# Reshaping a minibinder's interface with NsrR

The surface that this minibinder covers on NsrR, an HTH-type transcriptional regulator from Bacillota, runs along a helix rich in nonpolar side chains and spreads onto neighboring helices and loops, with charged residues at its margins. The binder, 67 residues long, lays two helices across it. All structures and binding effects described here come from computation, and none has been measured.

Target sequence: MQLLIQSGDLGPKWFHVALRAIVLMAESKELLKSNVIAETLGEDATFIRKMLAKLAEQDYVQAHSGRYGGYCLNKTPAQITMQDIYKVLGNDNETPYWSVPSTGSERFISMVIAKAEKTFQSVLADYTIQDILENRSQ

Starting binder sequence: QFEFDIDDSEDVEEDLRRKLDQFLELIEILQENPKGGGASIEFISYLFDMLRFFRQVLRKLARAASQ

Here is the predicted structure of the unmutated complex.
């Protein structure tokens, strides 16, 4: 059986899209419909709806139903770190730790990835959505 | 943009070590830069994409090893 990794195997850039969507909501004075968010970002509407549902489930956004409904942030931008968003939406297909390969090389690679992941998340904890907003206005 | 090919019998572990070192260097740059200036969405997304490649490499290797 052949092992191949192609750049297309990664699926959509959900973290980049999520940060952009949250910034869009943070800048808006009004509720934004999911199709407006999707159109503004140039993204698939179903993908955006699923993302917003996860954020709403964890109280980062508030969903309002009906003709005049839409989405808004449920927390201030200063109270939302990039790590918060990563954790909420990173409900992922990660290889479970009990399936970690027993070979030396594969175990090493697993530990490398765990270190990279942990380091990345610790950096994300230092940046808020407010930091992004302030950088953009400069 | 990263592309990675595992079907090569050359040292995949060495390639991953180099890419991890690059990743950690980029993280250090981010940690040392003024807040906001180094933490663009684009830069963070690039680092995230590097992690996604690492995870996919492991996933493929784990499947091959279990056969």
């Amino acid at each position: 059986m052949q092992l191949l990794i192609q750049s297309g195997d990664l699926g959509p850039k959900w973290f980049h899209v999520a940060l952009r969507a949250i910034v869009l909501m943070a800048e808006s004075k009004e509720l934004l419909k999911s199709n407006v968010i999707a159109e503004t970002l140039g993204e698939d509407a179903t993908f955006i709806r699923k993302m917003l549902a996860k954020l709403a489930e964890q109280d980062y956004v508030q969903a309002h139903s009906g003709r005049y409904g839409g989405y808004c942030l449920n927390k201030t931008p200063a109270q939302i770190t990039m790590q918060d968003i990563y954790k909420v939406l990173g409900n992922d297909n990660e290889t479970p730790y009990w399936s970690v390969p027993s070979t030396g090389s594969e175990r090493f690679i697993s530990m490398v990835i765990a270190k990279a992941e942990k380091t990345f998340q610790s950096v994300l904890a230092d940046y808020t959505i407010q930091d992004i907003l302030e950088n953009r206005s400069q | 943009q990263f592309e990675f090919d595992i079907d090569d019998s050359e040292d995949v572990e060495e390639d991953l070590r180099r890419k991890l070192d690059q990743f950690l260097e980029l993280i250090e740059i981010l940690q040392e830069n003024p807040k906001g200036g180094g933490a663009s969405i684009e830069f963070i997304s690039y680092l995230f994409d590097m992690l996604r490649f690492f995870r996919q490499v492991l996933r493929k290797l784990a499947r091959a090893a279990s056969q």

Each design is compared with the working design, the best one so far. Residues belong to the binder unless identified as the target's.

## The connecting loop and the helical core

The first design changes glycine 37 to serine, glycine 38 to arginine and isoleucine 41 to leucine, and is predicted to impair binding. Neither new loop residue makes a lasting contact. Early in the second helix, Ile41 rests against target His16, Leu19, Arg20 and Ile132, whereas Leu41 keeps only target Ile132. The binder shifts, and Ile44 loses target Leu124. Leucine is the same size as isoleucine, so branching may matter here.

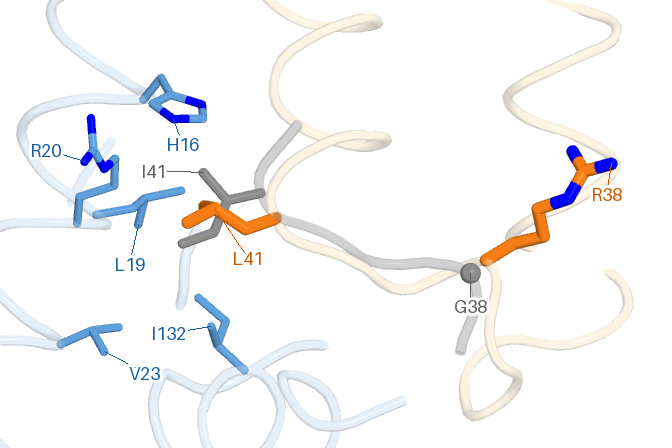
Isoleucine 41 to leucine and glycine 38 to arginine, with old side chains gray, new ones orange, and target residues including His16, Leu19 and Ile132 blue. The close-ups each come from a single predicted structure, whose polar contacts are dashed; the description keeps to bonds found in a majority of the models.

Changing glycine 37 to serine, serine 45 to alanine and aspartate 49 to threonine is expected to hurt. Ala45 still meets target His16, and Thr49 gains target Pro12. However, Lys35 and Arg52 lose hydrogen bonds to the target backbone at Asp126 and Pro12, respectively, which the added packing may not repay.

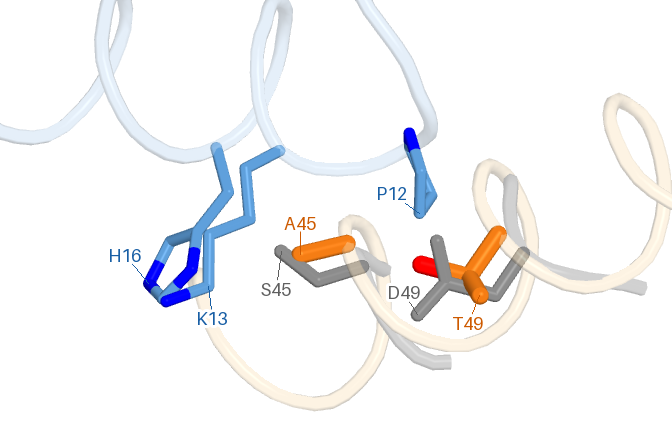
Serine 45 to alanine and aspartate 49 to threonine, with target Pro12, Lys13 and His16.

A design with leucine 20 to phenylalanine, arginine 55 to asparagine and valine 57 to isoleucine underperforms in silico. Arg55 forms salt bridges with target Glu94 and Glu117 and a hydrogen bond with target Tyr86. The shorter, neutral Asn55 bonds to target Gln6 instead. In the shifted complex, Phe20 adds target Lys115, while position 57 loses target Ile5. Giving up the charge pairing is a plausible cost.

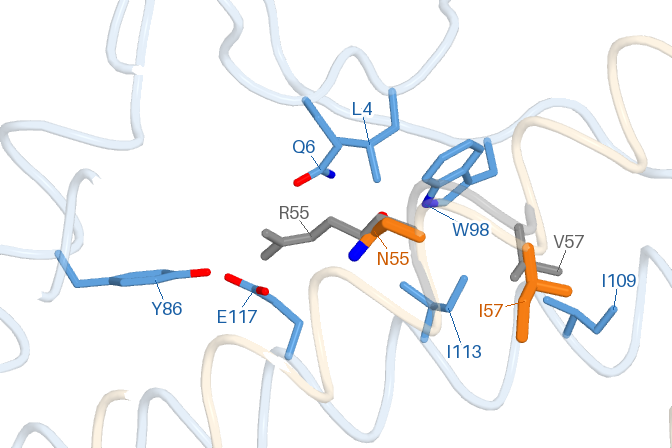
Arginine 55 to asparagine and valine 57 to isoleucine, with target Gln6, Tyr86, Ile109 and Glu117.

Pairing leucine 20 to tyrosine with phenylalanine 48 to leucine is expected to reduce affinity sharply. The binder cannot be placed reliably, so only the old contacts offer clues. Leu20 lies against target Val112 and Ala116, and Phe48 sits among target Trp14, Phe15, Tyr86 and Phe120. Leucine probably fills that aromatic pocket less completely than a ring does.

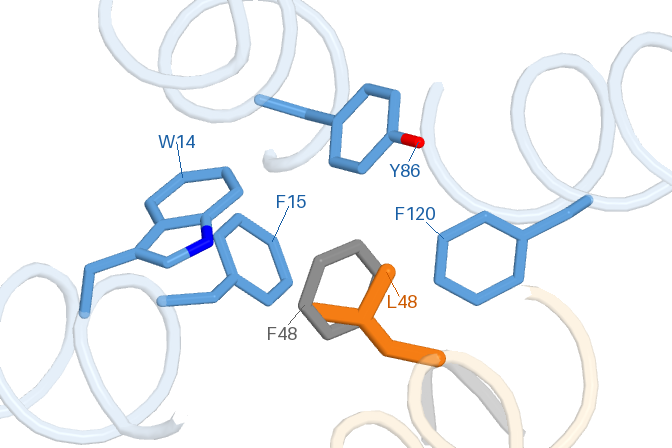
Phenylalanine 48 to leucine, with target Trp14, Phe15, Tyr86 and Phe120.

Combining leucine 20 to tyrosine with isoleucine 41 to leucine is predicted to impair binding. Tyr20 keeps the old partners, but Leu41 loses target His16 and Arg20, and the binder moves again. Because Tyr20 is compatible with a defined complex here, suspicion for the previous design's larger loss falls on Leu48, although neither is tested alone.

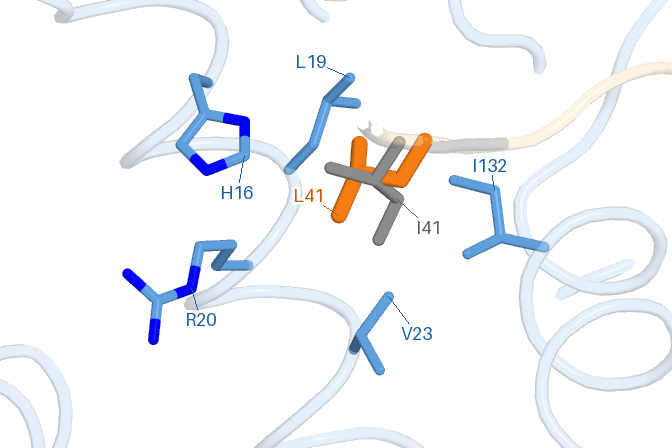
Isoleucine 41 to leucine, with target His16, Leu19, Arg20 and Ile132.

## The helix ends and nearby loops

Changing valine 12 to alanine and alanine 62 to arginine is expected to enhance affinity. Position 12 has no stable contact in either form. Near the end of the second helix, Ala62 only grazes the target, whereas Arg62 reaches target Glu106 for a salt bridge and donates a hydrogen bond to the backbone of target Pro96. Phe4 and Ile6 also gain backbone hydrogen bonds with target Leu3 and Met1, respectively. Arginine's reach and charge seem the likelier explanation, and both replacements enter the working design.

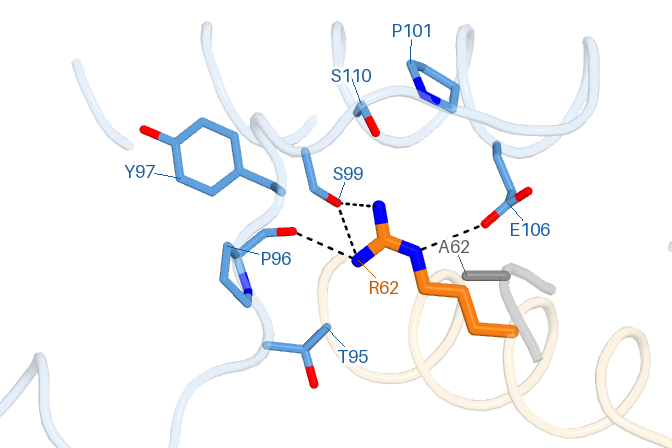
Alanine 62 to arginine, with target Pro96, Ser99 and Glu106.

On this background, glutamine 31 to leucine with lysine 60 to proline is expected to hurt badly. No dependable binding arrangement emerges. Gln31 normally touches target Val123, while Lys60 lies along target Leu3 and Ile5 and pairs with target Asp9. Proline removes that charge and lacks the backbone hydrogen bond donor that a helix needs, so it may distort this segment.

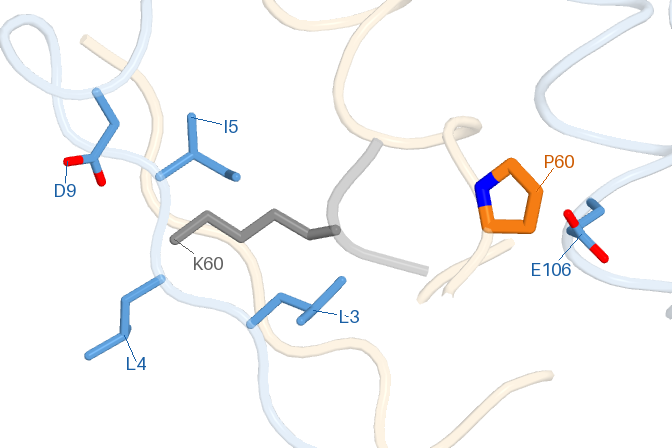
Lysine 60 to proline, overlaid on the earlier complex, with target Leu3, Ile5 and Asp9.

The next design takes phenylalanine 2 to histidine, isoleucine 41 to glycine and alanine 64 to proline, and greatly underperforms in silico. Its position on the target is uncertain. In the working design, Phe2 pairs through its backbone with target Ile5, and Ala64 touches target Met1. Glycine removes all the side-chain packing of Ile41, and glycine and proline could loosen opposite ends of the second helix.

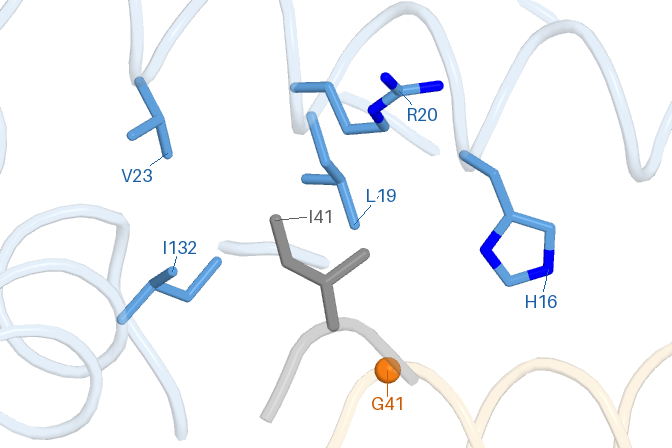
Isoleucine 41 to glycine, with target His16, Leu19, Arg20 and Ile132.

Together, aspartate 8 to serine, arginine 18 to glutamate and glycine 38 to arginine are expected to reduce affinity. None of these positions holds the target before or after, so their own contacts do not explain the result. Elsewhere, Arg55 gains a hydrogen bond to target Tyr86, but Phe4 and Ile6 lose their backbone pairing, suggesting an indirect effect on the binder's N-terminal tail.

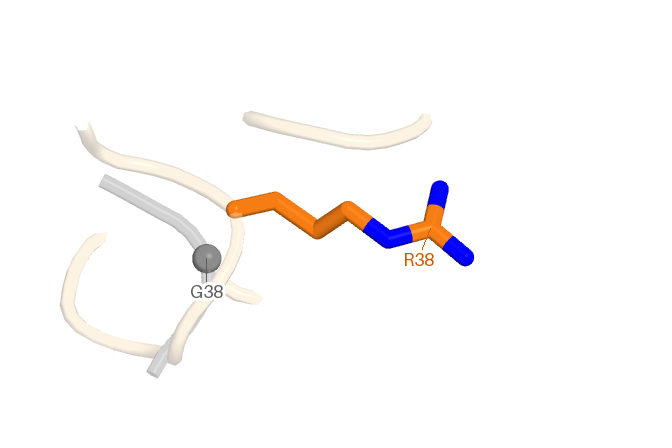
Glycine 38 to arginine, with no target residue near enough to draw.

## The face along the target's long helix

Changing glutamate 3 to asparagine, glutamate 13 to leucine and leucine 51 to lysine is predicted to impair binding severely. The modelled complex is too uncertain to interpret. Beforehand, Glu3 only brushes the target, Glu13 lies against target Phe108, and Leu51 meets target Ala116, Glu117 and Phe120. Despite the nearby glutamate, burying lysine's charge in that largely nonpolar site is probably costly.

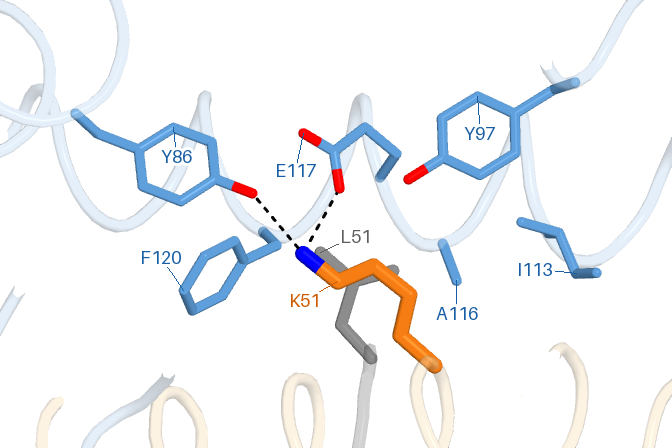
Leucine 51 to lysine, with target Ala116, Glu117 and Phe120.

A design carrying leucine 16 to tyrosine, leucine 58 to phenylalanine and arginine 59 to phenylalanine underperforms in silico. Tyr16 trades target Phe108 for target Val112, Phe58 keeps leucine's partners, and Phe59 gains target Tyr97. Meanwhile, the backbone pairing of Phe4 and Ile6 disappears. The added rings apparently offer too little to offset what is lost.

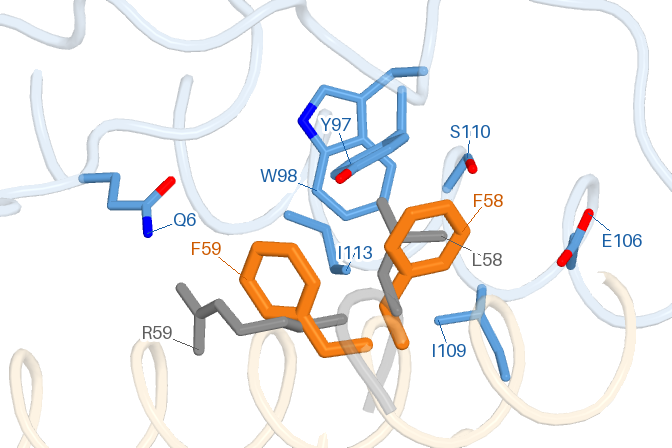
Leucine 58 to phenylalanine and arginine 59 to phenylalanine, with target Tyr97, Ile109 and Ile113.

A design carrying serine 45 to leucine, leucine 51 to isoleucine and leucine 61 to isoleucine outperforms the working design in silico. Leu45 keeps target His16 while offering more nonpolar surface, and Ile51 retains target Ala116, Glu117 and Phe120. Ile61 exchanges target Leu3 for target Ile109. Ser40 and Ile44 gain target Tyr127, although Ile6 loses target Met1 and Leu20 loses target Ala116. The second helix may sit more snugly, but no single replacement can take the credit. All three are carried forward.

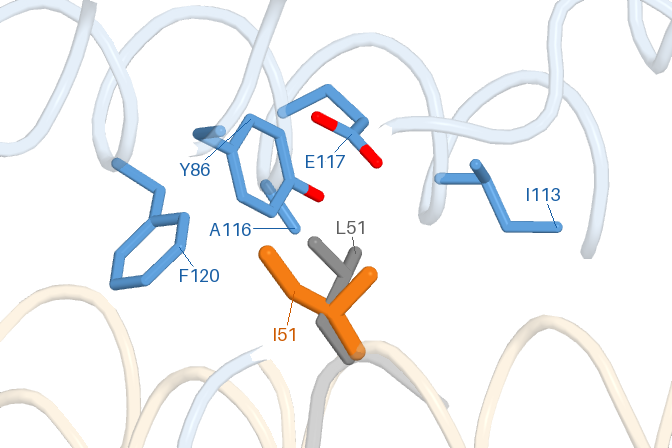
Leucine 51 to isoleucine, with target Ala116, Glu117 and Phe120.

## Around the start of the second helix

Changing phenylalanine 2 to valine, leucine 16 to phenylalanine and isoleucine 44 to valine is expected to reduce affinity greatly. The prediction does not settle on a placement. Phe2 has little contact to lose, but Leu16 meets target Phe108 and Ile109, and Ile44 fits against target Met82, Phe120 and Tyr127. Crowding at position 16 or a gap at position 44 could each contribute.

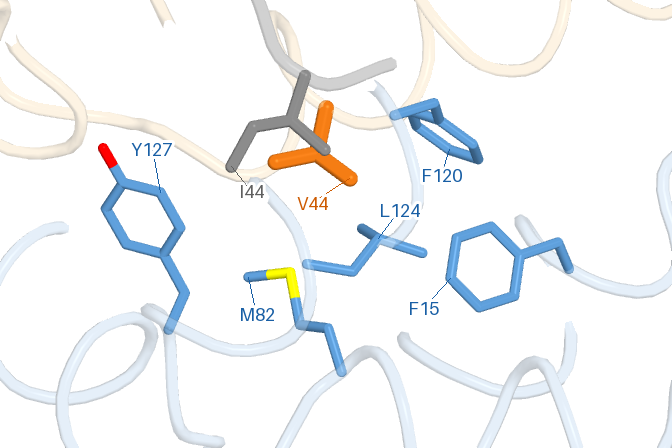
Isoleucine 44 to valine, with target Met82, Phe120 and Tyr127.

Proline 34 to isoleucine with leucine 45 to tyrosine is expected to hurt substantially. The new contacts cannot be read with confidence. The backbone of Pro34 forms a hydrogen bond with target Tyr127, and proline's rigidity may help position that loop. Tyrosine may also be too bulky for the place Leu45 occupies beside target His16.

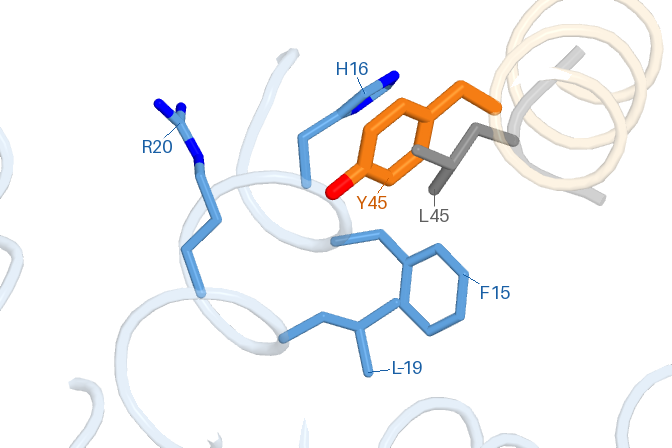
Leucine 45 to tyrosine, with target Phe15, His16 and Leu19.

## Charged margins and adjoining nonpolar sites

The combination of glutamate 3 to tyrosine, leucine 45 to threonine and arginine 55 to lysine is predicted to impair binding markedly. Tyr3 loses target Leu4, while Thr45 stays against target His16. Lys55 preserves the salt bridge to target Glu117 but not the one to target Glu94. The binder shifts, drawing Glu13 and Leu16 off target Phe108. As with asparagine earlier, the contacts suggest that arginine's long, broad charged group is better at spanning this acidic site.

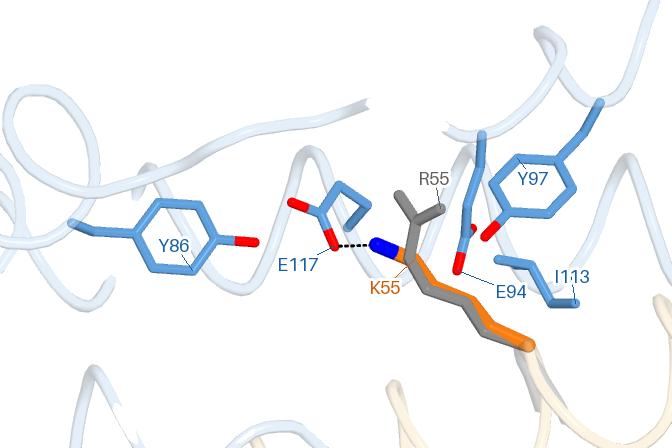
Arginine 55 to lysine, with target Glu94, Tyr97 and Glu117.

With arginine 17 to tyrosine and leucine 58 to lysine, the design underperforms in silico by a wide margin. Tyr17 keeps target Phe108 and adds target Ile109. Lys58 forms a salt bridge with target Glu117 but abandons target Tyr97 and Ile109, and the binder is displaced. A new charge pair seems a poor trade for the established nonpolar packing.

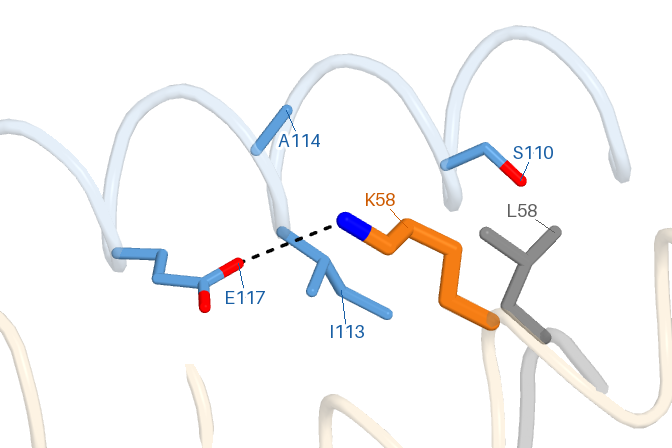
Leucine 58 to lysine, with the old binder overlaid on the new complex beside target Ser110, Ile113 and Glu117.

Changing isoleucine 44 to glutamate and glutamine 56 to lysine is expected to reduce affinity steeply. No trustworthy complex results. Gln56 lies beside target Asp9, where lysine might seem welcome. Glu44, however, would bring a charge to the hydrophobic site around target Met82 and Phe120, and stripping water from it is probably expensive.

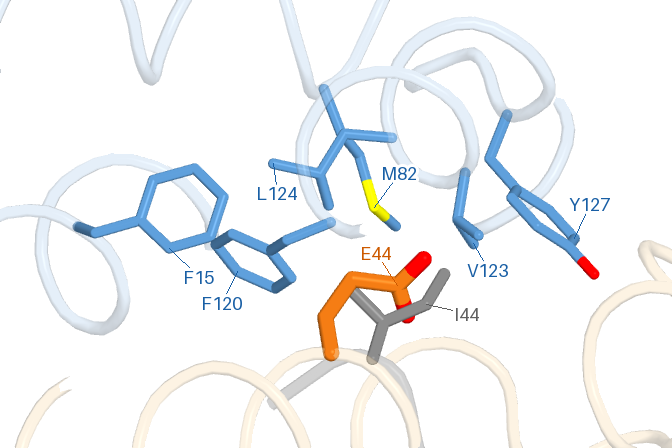
Isoleucine 44 to glutamate, with target Met82, Phe120 and Tyr127.

Phenylalanine 2 to asparagine, phenylalanine 23 to tryptophan and leucine 45 to histidine are together expected to hurt severely. The binder's placement is again unresolved. Phe23 fits against target Ala116 and Phe120, where tryptophan may be too large, and His45 would present a more polar surface to target His16 than leucine does.

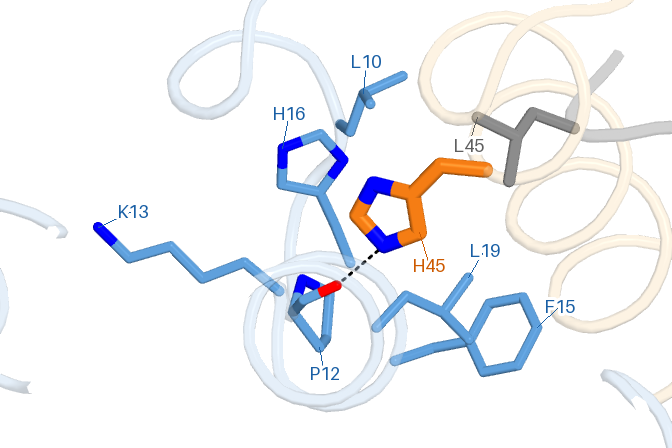
Leucine 45 to histidine, with target Phe15, His16 and Leu19.

Aspartate 7 to methionine with glutamine 56 to arginine is predicted to impair binding strongly. Met7 loses the contact that Asp7 makes with target Met1. Arg56 forms no salt bridge with target Asp9, leaving it and merely skimming target Leu10. Ser40 loses target Tyr127, though Leu45 gains target Phe15 and Asp49 bonds to target His16. These modest changes do not fully explain so large an effect.

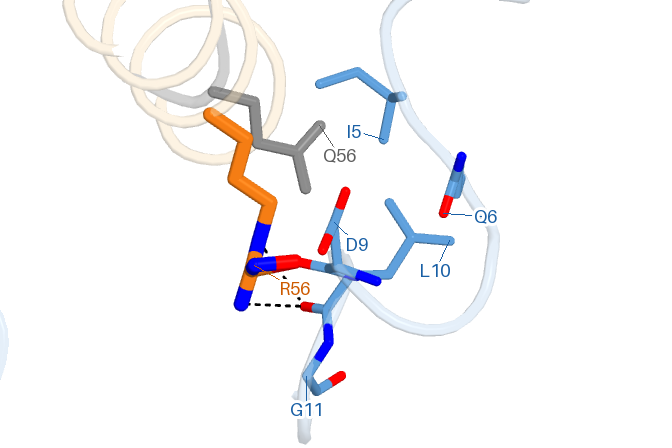
Glutamine 56 to arginine, with target Asp9 and Leu10.

## The interface as a whole

The best design carries valine 12 to alanine, serine 45 to leucine, leucine 51 to isoleucine, leucine 61 to isoleucine and alanine 62 to arginine. It far outperforms the starting binder in silico, and its interface is predicted with confidence.

Final binder sequence: QFEFDIDDSEDAEEDLRRKLDQFLELIEILQENPKGGGASIEFILYLFDMIRFFRQVLRKIRRAASQ

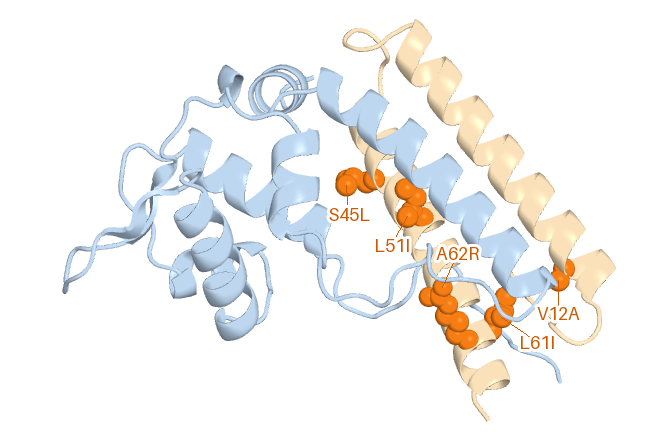
The final complex, with the target pale blue, the binder pale orange and side chains that differ from the start as orange spheres.

Because the replacements come in groups, preferences at single positions remain inferences. The predictions favor a closely fitted nonpolar core, with Phe48 in the target's aromatic pocket and Phe23, Ile44, Leu47 and Ile51 around target Phe120. They favor isoleucine at 41, leucine at 45 beside target His16, and aliphatic side chains at 16, 58 and 61 around target Ile109.

At the margins, they favor arginine at 55 for target Glu94 and Glu117, arginine at 62 for target Glu106, and a tail that keeps its backbone pairing with the target's N-terminus. They disfavor designs that put charges at 44, 51 or 58, larger rings at 16, 20 or 23, or glycine or proline in the second helix. On this surface, predicted affinity seems to depend on matching side-chain shape in the core and reaching acidic partners at its edge.